The target is DNA-(apurinic or apyrimidinic site) lyase, a pyrimidine dimer DNA glycosylase: MRLWHQALLPLLPRAQILGQHRECCALRGKGWGKKHSTVNYVFTHSYKKLVDYHFLVLKEMEHRGYTPDPKWYSPEYRGKNIGPWPNLLIKEASQLDNTTIFPEHNKDYLEECIANLRQKGIDLKVPFPGDSCSS

The starting design is an 81-residue minibinder: EEEEEEELDIIEFIADWLEFMLDETKDPKEKAAAREVIRKLKKARNKKEIIRIFAEAVDEYQNEEFEAALDLVLDIFDDLD

Structure prediction before any mutation:
Amino acid sequence: MRLWHQALLPLLPRAQILGQHRECCALRGKGWGKKHSTVNYVFTHSYKKLVDYHFLVLKEMEHRGYTPDPKWYSPEYRGKNIGPWPNLLIKEASQLDNTTIFPEHNKDYLEECIANLRQKGIDLKVPFPGDSCSS
Amino acid sequence: EEEEEEELDIIEFIADWLEFMLDETKDPKEKAAAREVIRKLKKARNKKEIIRIFAEAVDEYQNEEFEAALDLVLDIFDDLD
Repeated sequence: MRLWHQALLPLLPRAQILGQHRECCALRGKGWGKKHSTVNYVFTHSYKKLVDYHFLVLKEMEHRGYTPDPKWYSPEYRGKNIGPWPNLLIKEASQLDNTTIFPEHNKDYLEECIANLRQKGIDLKVPFPGDSCSS
Repeated sequence: EEEEEEELDIIEFIADWLEFMLDETKDPKEKAAAREVIRKLKKARNKKEIIRIFAEAVDEYQNEEFEAALDLVLDIFDDLD
């Protein structure tokens, strides 16, 4: 269980993008605050950051032609079996496009995610950000 | 014992994951399959049983959603190792 690096979302195979959506659903609900080494940092940030990340996942799913439950676009929604998030802090303005939501989603984390996917037999061809020597 | 407590937290997370899948699928066969897997998960007591439940579901239903679920399960347990 992990939040894939934000930049990988457009590149993930179908199984991983669908899986990420449902992981976000679970974390927004009863999974919020549940200790797990790969996601503990998520709970050190506002709940809204998780919602913003999930919105990126939802947008990618719609771009691919999926039709996720539109209730997940409501920041307060936590699934059918748990009451909505009652916090006025959800009023915070949404992050703009291409803004890194979690500071933990840095270059090292990107490489870690790519290595994890490679161990699963998933070789993402990440667009090269400039690793070619300046030659 | 710590492994057992952590596995119970994981079982709950995976069950929620399947419930969200069940909520968004319209295929009656997928719904029935998801409910059966959730029932088996309630009885699972360790990592080997959880992995077996999903491996059997993938083999029986030939379903991308259960392949995604098995991948999640294997990923979770690899991280605990």

The site mixes exposed basic side chains, including the target's Arg14, Arg22, Lys30, Lys80 and Lys120, with a hydrophobic patch formed by Met1, Cys25, Ala26, Leu27 and Trp72. The acidic binder meets it with helices 1 and 4, setting Phe13, Trp17, Phe20 and Leu72 against the surface amid a rim of carboxylates. None of these binders has been made or assayed, so every structure and binding effect is a prediction. Each trial modifies the template, meaning the best design so far, and is compared with it.

The first trial, p.Trp17Tyr/p.Ile76Leu, is predicted to strengthen binding. Tyr17 gives up the indole's hydrogen bond to the backbone of the target's Gly19 but still lies over Gly19, Arg22 and Glu23, so covering this surface may matter more than that bond. Leu76 shifts from the target's Met1 to Thr38. Neither replacement can be credited alone, and both enter the template.

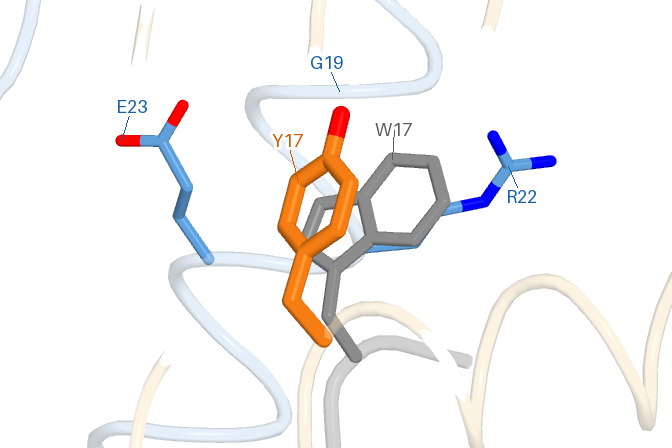
The p.Trp17Tyr replacement beside target Gly19, Arg22 and Glu23, with the old side chain gray, the new one orange and target residues blue. The close-ups each come from a single predicted structure, whose polar contacts are dashed; only those that persist from model to model count as bonds in the text.

Next, p.Phe20Leu/p.Met21Phe/p.Glu65Arg is predicted to impair binding severely, and the variant cannot be placed reliably. In the template, Phe20 covers the target's Arg22, Cys25, Ala26 and Trp72, Met21 touches Arg22, and Glu65 pairs with Arg14 and Arg22. Putting an arginine against those arginines is the likeliest problem, since attraction becomes repulsion.

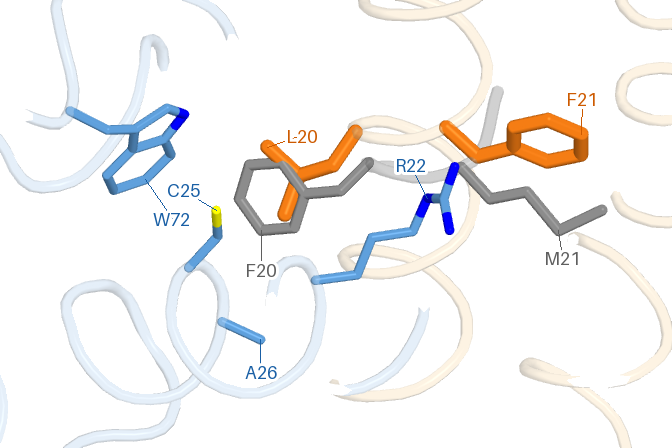
The p.Phe20Leu/p.Met21Phe replacements with target Arg22, Cys25, Ala26 and Trp72.

With p.Glu6Asp/p.Glu65Lys/p.Ala68Val, the design is expected to be a far weaker binder, again without a dependable pose. The binder's Glu6 is peripheral, while a branched valine could crowd the spot where Ala68 meets the target's Ala15. The feature shared with the previous trial is a cation at 65, which adds to the suspicion against it.

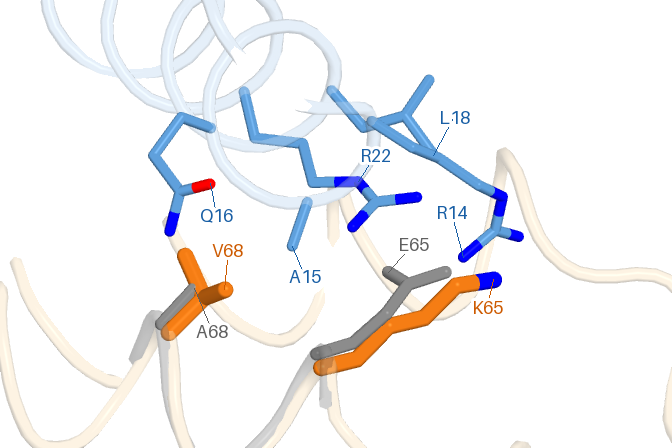
The p.Glu65Lys/p.Ala68Val replacements, superposed on the template's pose, near target Arg14, Ala15 and Arg22.

The pair p.Asp23Glu/p.Asp75Asn is predicted to weaken binding. Glu23 of the binder preserves the salt bridge to the target's Lys80. Asp75, however, forms salt bridges with Arg2 and Lys120 and hydrogen bonds with Met1, Thr38 and Asn116, whereas Asn75 only grazes the target. The amide has nearly the same shape, so the missing charge probably explains the loss.

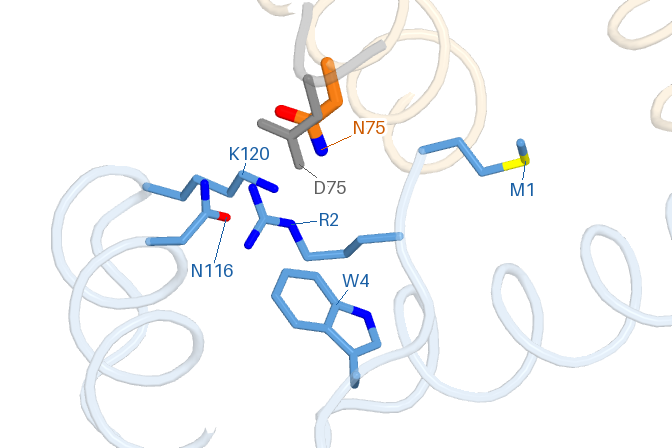
The p.Asp75Asn replacement among target Met1, Arg2, Asn116 and Lys120.

The combination p.Asp9Glu/p.Tyr17Val/p.Glu24Met underperforms badly in silico, leaving the binding mode unresolved. The change at 9, beside the target's Lys34, is conservative. Valine is probably too short to span Tyr17's footprint, and methionine cannot reproduce Glu24's hydrogen bond to His21 or its salt bridge to Arg22. Either loss could be responsible.

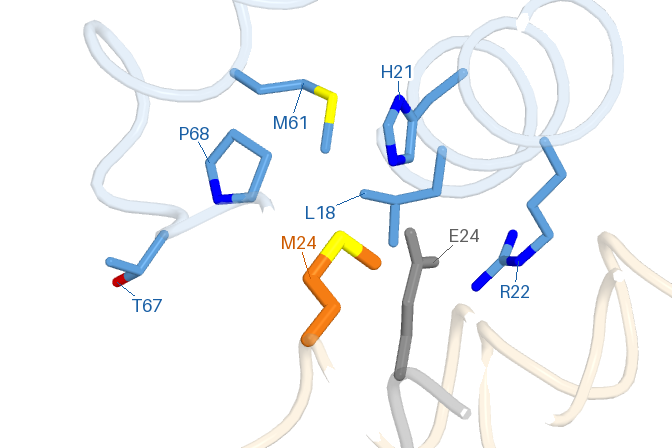
The p.Glu24Met replacement near target His21, Arg22 and Pro68.

For p.Glu6Phe/p.Tyr17Asp/p.Phe20His, the predicted effect is strongly deleterious, and no credible complex emerges. Besides altering the marginal position 6, it makes the central packing residues at 17 and 20 more polar. Asp17 would sit close to the target's Glu23, and His20 would face Cys25, Ala26 and Trp72, both plausibly poor matches.

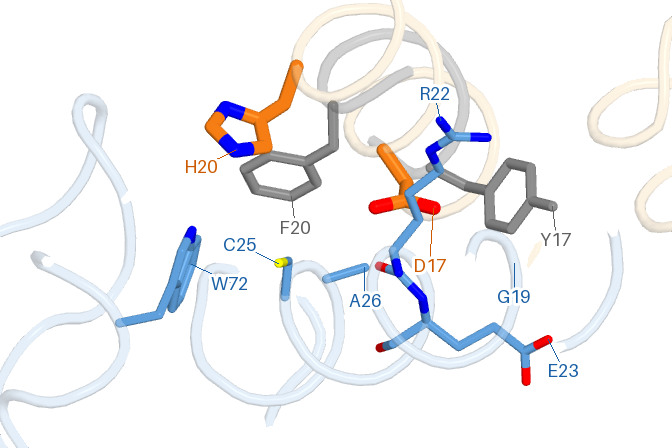
The p.Tyr17Asp/p.Phe20His replacements, superposed on the template's pose, with target Gly19, Arg22, Glu23, Cys25, Ala26 and Trp72.

In the following trial, p.Asp16Ser/p.Glu24Gln/p.Asp79Tyr is predicted to weaken binding greatly, with the placement too uncertain to read. The template uses Asp16 to pair with the target's Lys30, Glu24 to engage His21 and Arg22, and Asp79 to hydrogen-bond to Thr38. Stripping all these charges from a binder facing a basic surface may simply cost too much.

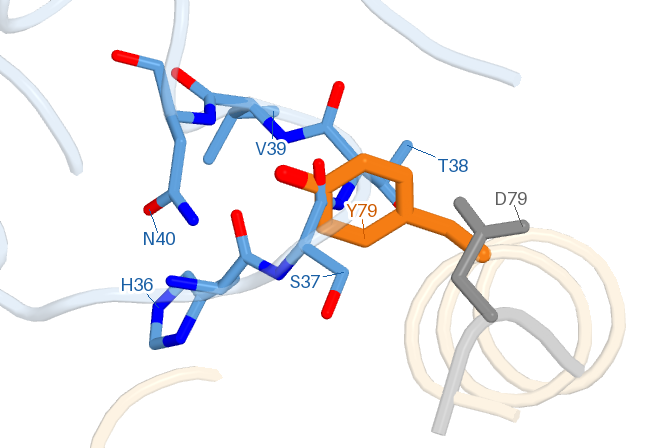
The p.Asp79Tyr replacement, superposed on the template's pose, beside target His36, Ser37 and Thr38.

The set p.Met21Phe/p.Phe66Leu/p.Asp81Gln outperforms the template in silico. Phe21 rests on the target's Arg22 as methionine did, and an aromatic face can suit a guanidinium group. Positions 66 and 81 make no persistent target contact before or after, so the contacts do not settle the source of the gain. All three are carried forward, and Phe21 now looks an unlikely culprit in the second trial.

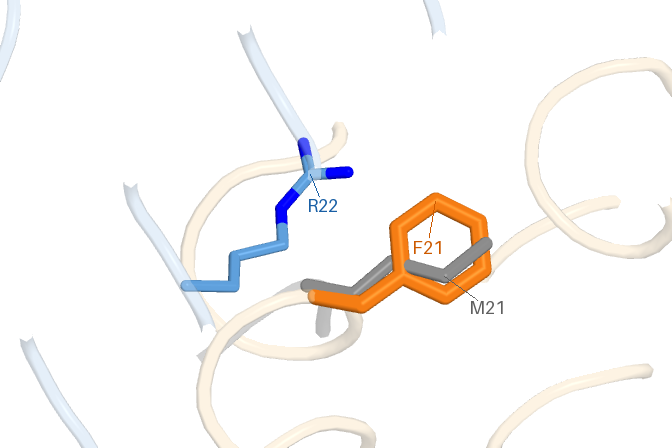
The p.Met21Phe replacement against target Arg22.

Shortening two acids, p.Glu64Asp/p.Glu65Asp, is predicted to be neutral. Asp64 largely withdraws from the target's Arg14 and Ala15, but Asp65 keeps its salt bridges to Arg14 and Arg22. Charge at 65 seems to matter more than reach. The template stays as it is.

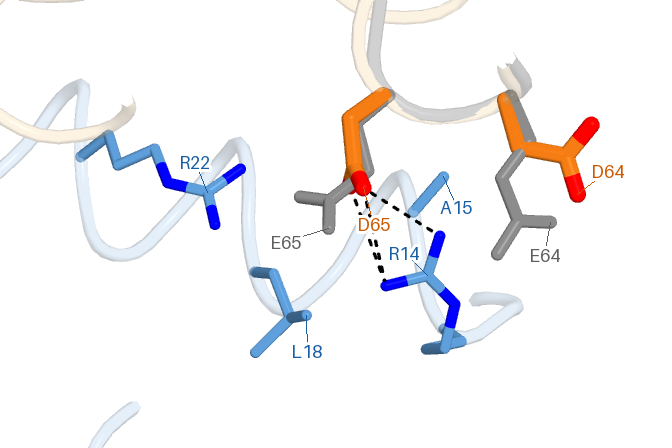
The p.Glu64Asp/p.Glu65Asp replacements near target Arg14, Ala15 and Arg22.

Then p.Glu5Lys/p.Phe20Val/p.Asp79Glu is predicted to improve binding, and the pose shifts. Val20 keeps the target's Arg22 and Cys25 while releasing Ala26 and Trp72. The longer Glu79 still bonds to Ser37 and Thr38 and now also reaches the backbone of Met1; Lys5 stays clear of the target. Elsewhere, Asp9 gains a salt bridge to Lys34, Phe13 picks up Met1, and Asp16 trades Lys30 for Ala26. A smaller residue at 20 may let the helices settle differently, though no replacement is isolated. This becomes the template.

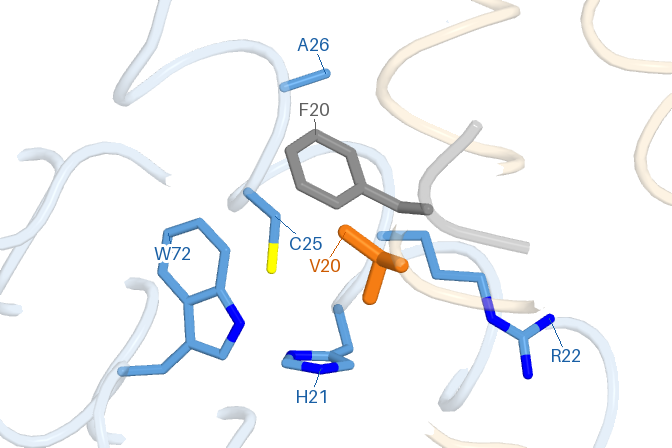
The p.Phe20Val replacement with target Arg22, Cys25, Ala26 and Trp72.

The trio p.Ile10Arg/p.Glu12Val/p.Asp23Ser leaves predicted binding about the same and is not retained. Arg10 only brushes the target's Lys35 and His36, and Val12 leans on Lys30 as the glutamate did. Ser23 loses the Lys80 salt bridge, and Glu79 lets go of Met1. These edge positions appear tolerant, perhaps because an exposed ion pair is worth little in water.

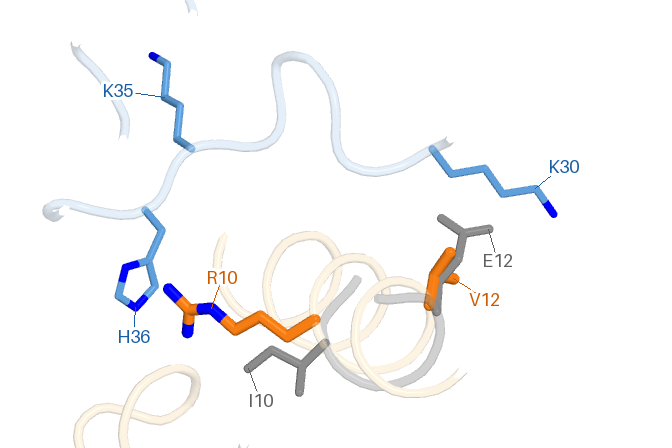
The p.Ile10Arg/p.Glu12Val replacements near target Lys30, Lys35 and His36.

With p.Glu24Tyr/p.Asp71Glu comes a much weaker predicted binder. Glu24 hydrogen-bonds to the target's His21 and the backbone of Asp69 while lying against Pro68; tyrosine abandons these for Leu18 and Arg22. Glu71 gains a salt bridge to Lys120, evidently without rescuing the design. Methionine, glutamine and tyrosine at 24 have now all accompanied large losses, suggesting that the carboxylate matters.

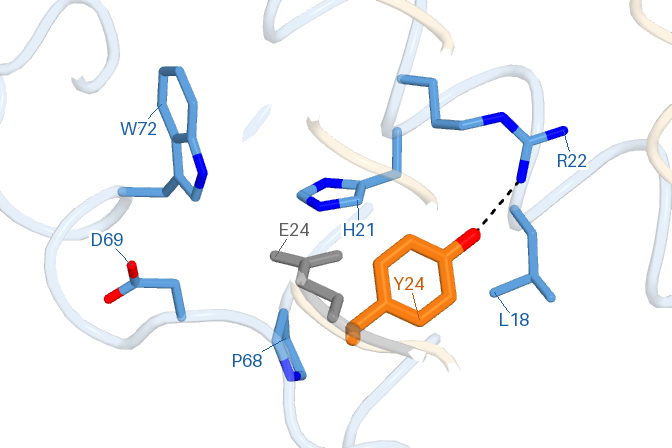
The p.Glu24Tyr replacement among target Leu18, His21, Arg22, Pro68 and Asp69.

Introducing larger aromatics, p.Glu12Trp/p.Phe21Trp/p.Leu72Tyr, is predicted to be deleterious. Trp12 leaves the target's Lys30, and Trp21 contacts Arg22 just as Phe21 does. Tyr72 finds Arg2 and a hydrogen bond to Glu23 but loses Met1, as does Phe13. Disrupted packing around that methionine may outweigh the new polar contact.

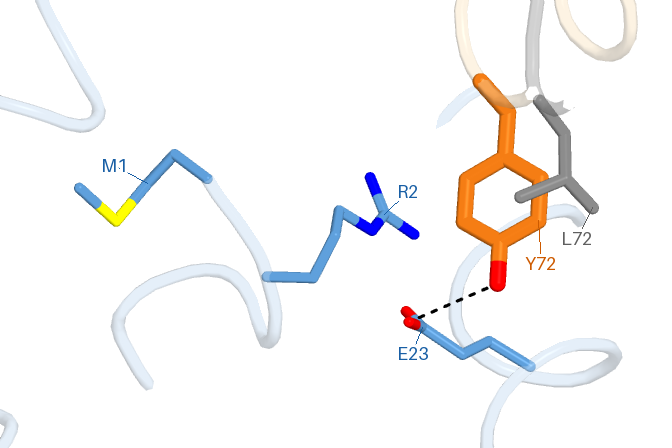
The p.Leu72Tyr replacement beside target Met1, Arg2 and Glu23.

The variant p.Phe13His/p.Asp16Val/p.Leu80Tyr underperforms in silico. His13 holds the target's Met1, Ala26 and Leu27 but not Glu23, Val16 stays on Ala26, and position 80 loses its faint touch on His36. Glu79 also slips off Met1. A smaller, more polar ring at 13 probably fills this hydrophobic patch less well.

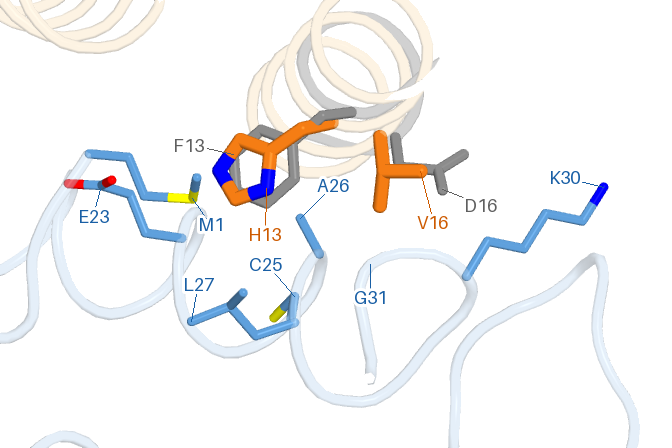
The p.Phe13His/p.Asp16Val replacements with target Met1, Glu23, Ala26 and Leu27.

Binding is predicted to be sharply impaired by p.Glu12Asp/p.Glu64Met/p.Glu79Gln. Asp12 falls short of the target's Lys30, and position 64 makes no lasting contact either way. Gln79 barely reaches Met1, Ser37 and Thr38, where glutamate is hydrogen-bonded. Glu65 also loses Arg22, and Leu72 loses Met1 and Glu23, as if helix 4 loosens without its acidic anchor.

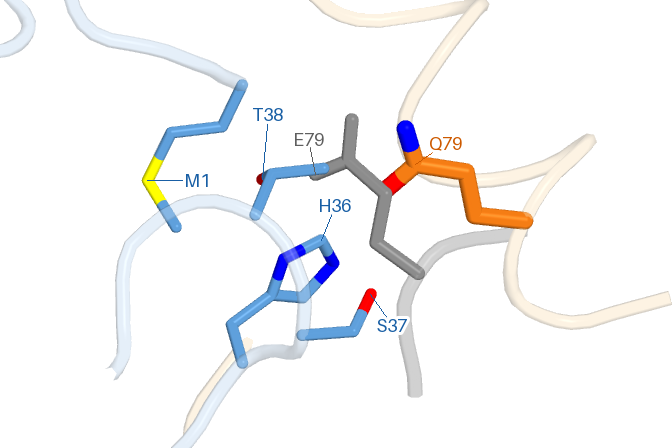
The p.Glu79Gln replacement near target Met1, Ser37 and Thr38.

The replacements p.Glu12Asp/p.Phe13His/p.Val20Asp are expected to give a far weaker binder, and no trustworthy pose is found. Asp12 and His13 have each appeared in variants that still dock, so suspicion falls on Asp20. It would put a charge where valine packs against the target's Cys25 and Arg22, although the effects may also add up.

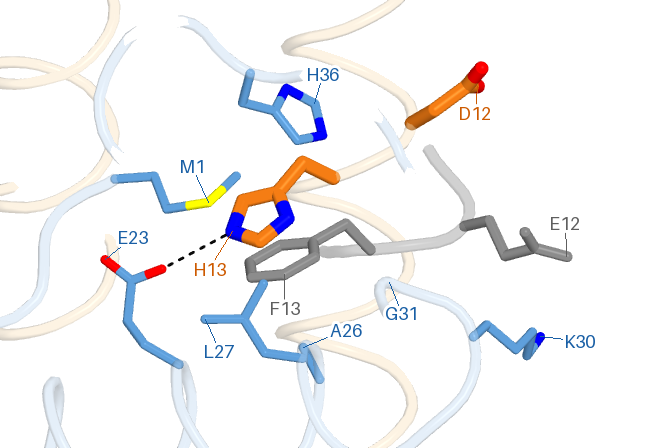
The p.Glu12Asp/p.Phe13His replacements near target Met1, Ala26, Leu27 and Lys30.

Exchanging acids in p.Asp9Glu/p.Glu12Asp has a neutral predicted effect, and the template is kept. Glu9 still touches the target's Lys34 but without the salt bridge, and Asp12 only skims Lys30. These contacts seem dispensable, which points toward the other replacements in the earlier trials containing Glu9 or Asp12.

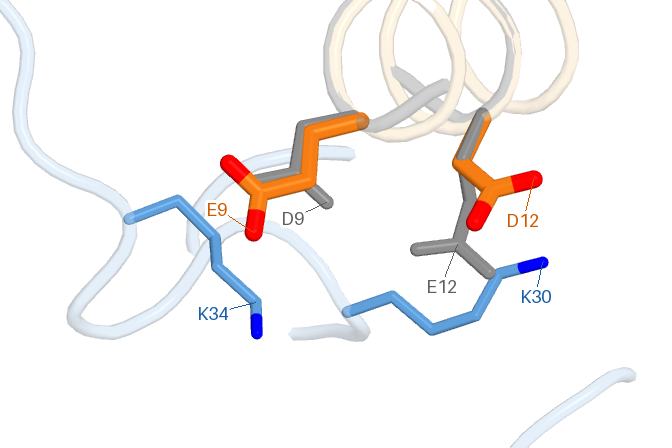
The p.Asp9Glu/p.Glu12Asp replacements beside target Lys30 and Lys34.

The trial of p.Asp16Lys/p.Asp71Glu/p.Leu76Val is predicted to weaken binding substantially. Lys16 keeps the target's Ala26 but brings its positive charge up against Lys30. Val76 retains Met1 and loses His36, while Glu79 drops its hydrogen bond to Thr38. Repulsion and reduced packing are both plausible causes; Glu71 hardly contacts Lys120 here, but its presence in another large loss means it cannot be cleared.

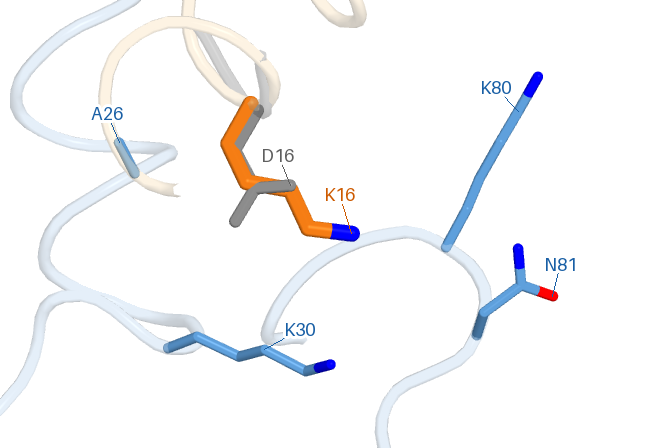
The p.Asp16Lys replacement near target Ala26, Lys30 and Lys80.

The best design overall comes from the tenth trial and is expected to be a much stronger binder than the start, with a confidently modelled interface. It carries p.Glu5Lys/p.Trp17Tyr/p.Phe20Val/p.Met21Phe/p.Phe66Leu/p.Ile76Leu/p.Asp79Glu/p.Asp81Gln.

Its sequence is: EEEEKEELDIIEFIADYLEVFLDETKDPKEKAAAREVIRKLKKARNKKEIIRIFAEAVDEYQNEELEAALDLVLDLFDELQ

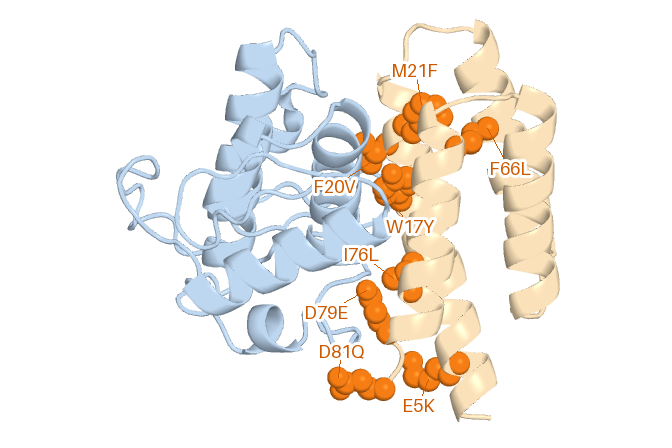
The final complex, with the target pale blue, the binder pale orange and side chains that differ from the start as orange spheres.

Against this target, the predictions favor a hydrophobic center held by well-placed acids. On helix 1, that means Phe13 on the target's Met1, Ala26 and Leu27, an aromatic such as Tyr17 over Gly19, Arg22 and Glu23, a compact nonpolar Val20 at Cys25, and Phe21 on Arg22. On helix 4, Leu72 and Leu76 pack around the target's Met1. The carboxylates that appear most valuable are Glu24 at His21 and Asp69, either acid at 65 facing Arg14 and Arg22, Asp75 at Lys120, and Glu79 at Ser37 and Thr38. Binder positions 9, 10, 12, 23 and 64 look more forgiving. With the caution that every trial changes several residues together, the predictions disfavor cations at 16 or 65, uncharged substitutes at 24, 75 or 79, histidine or aspartate in the helix 1 core, a small side chain at 17, and extra bulk at 72.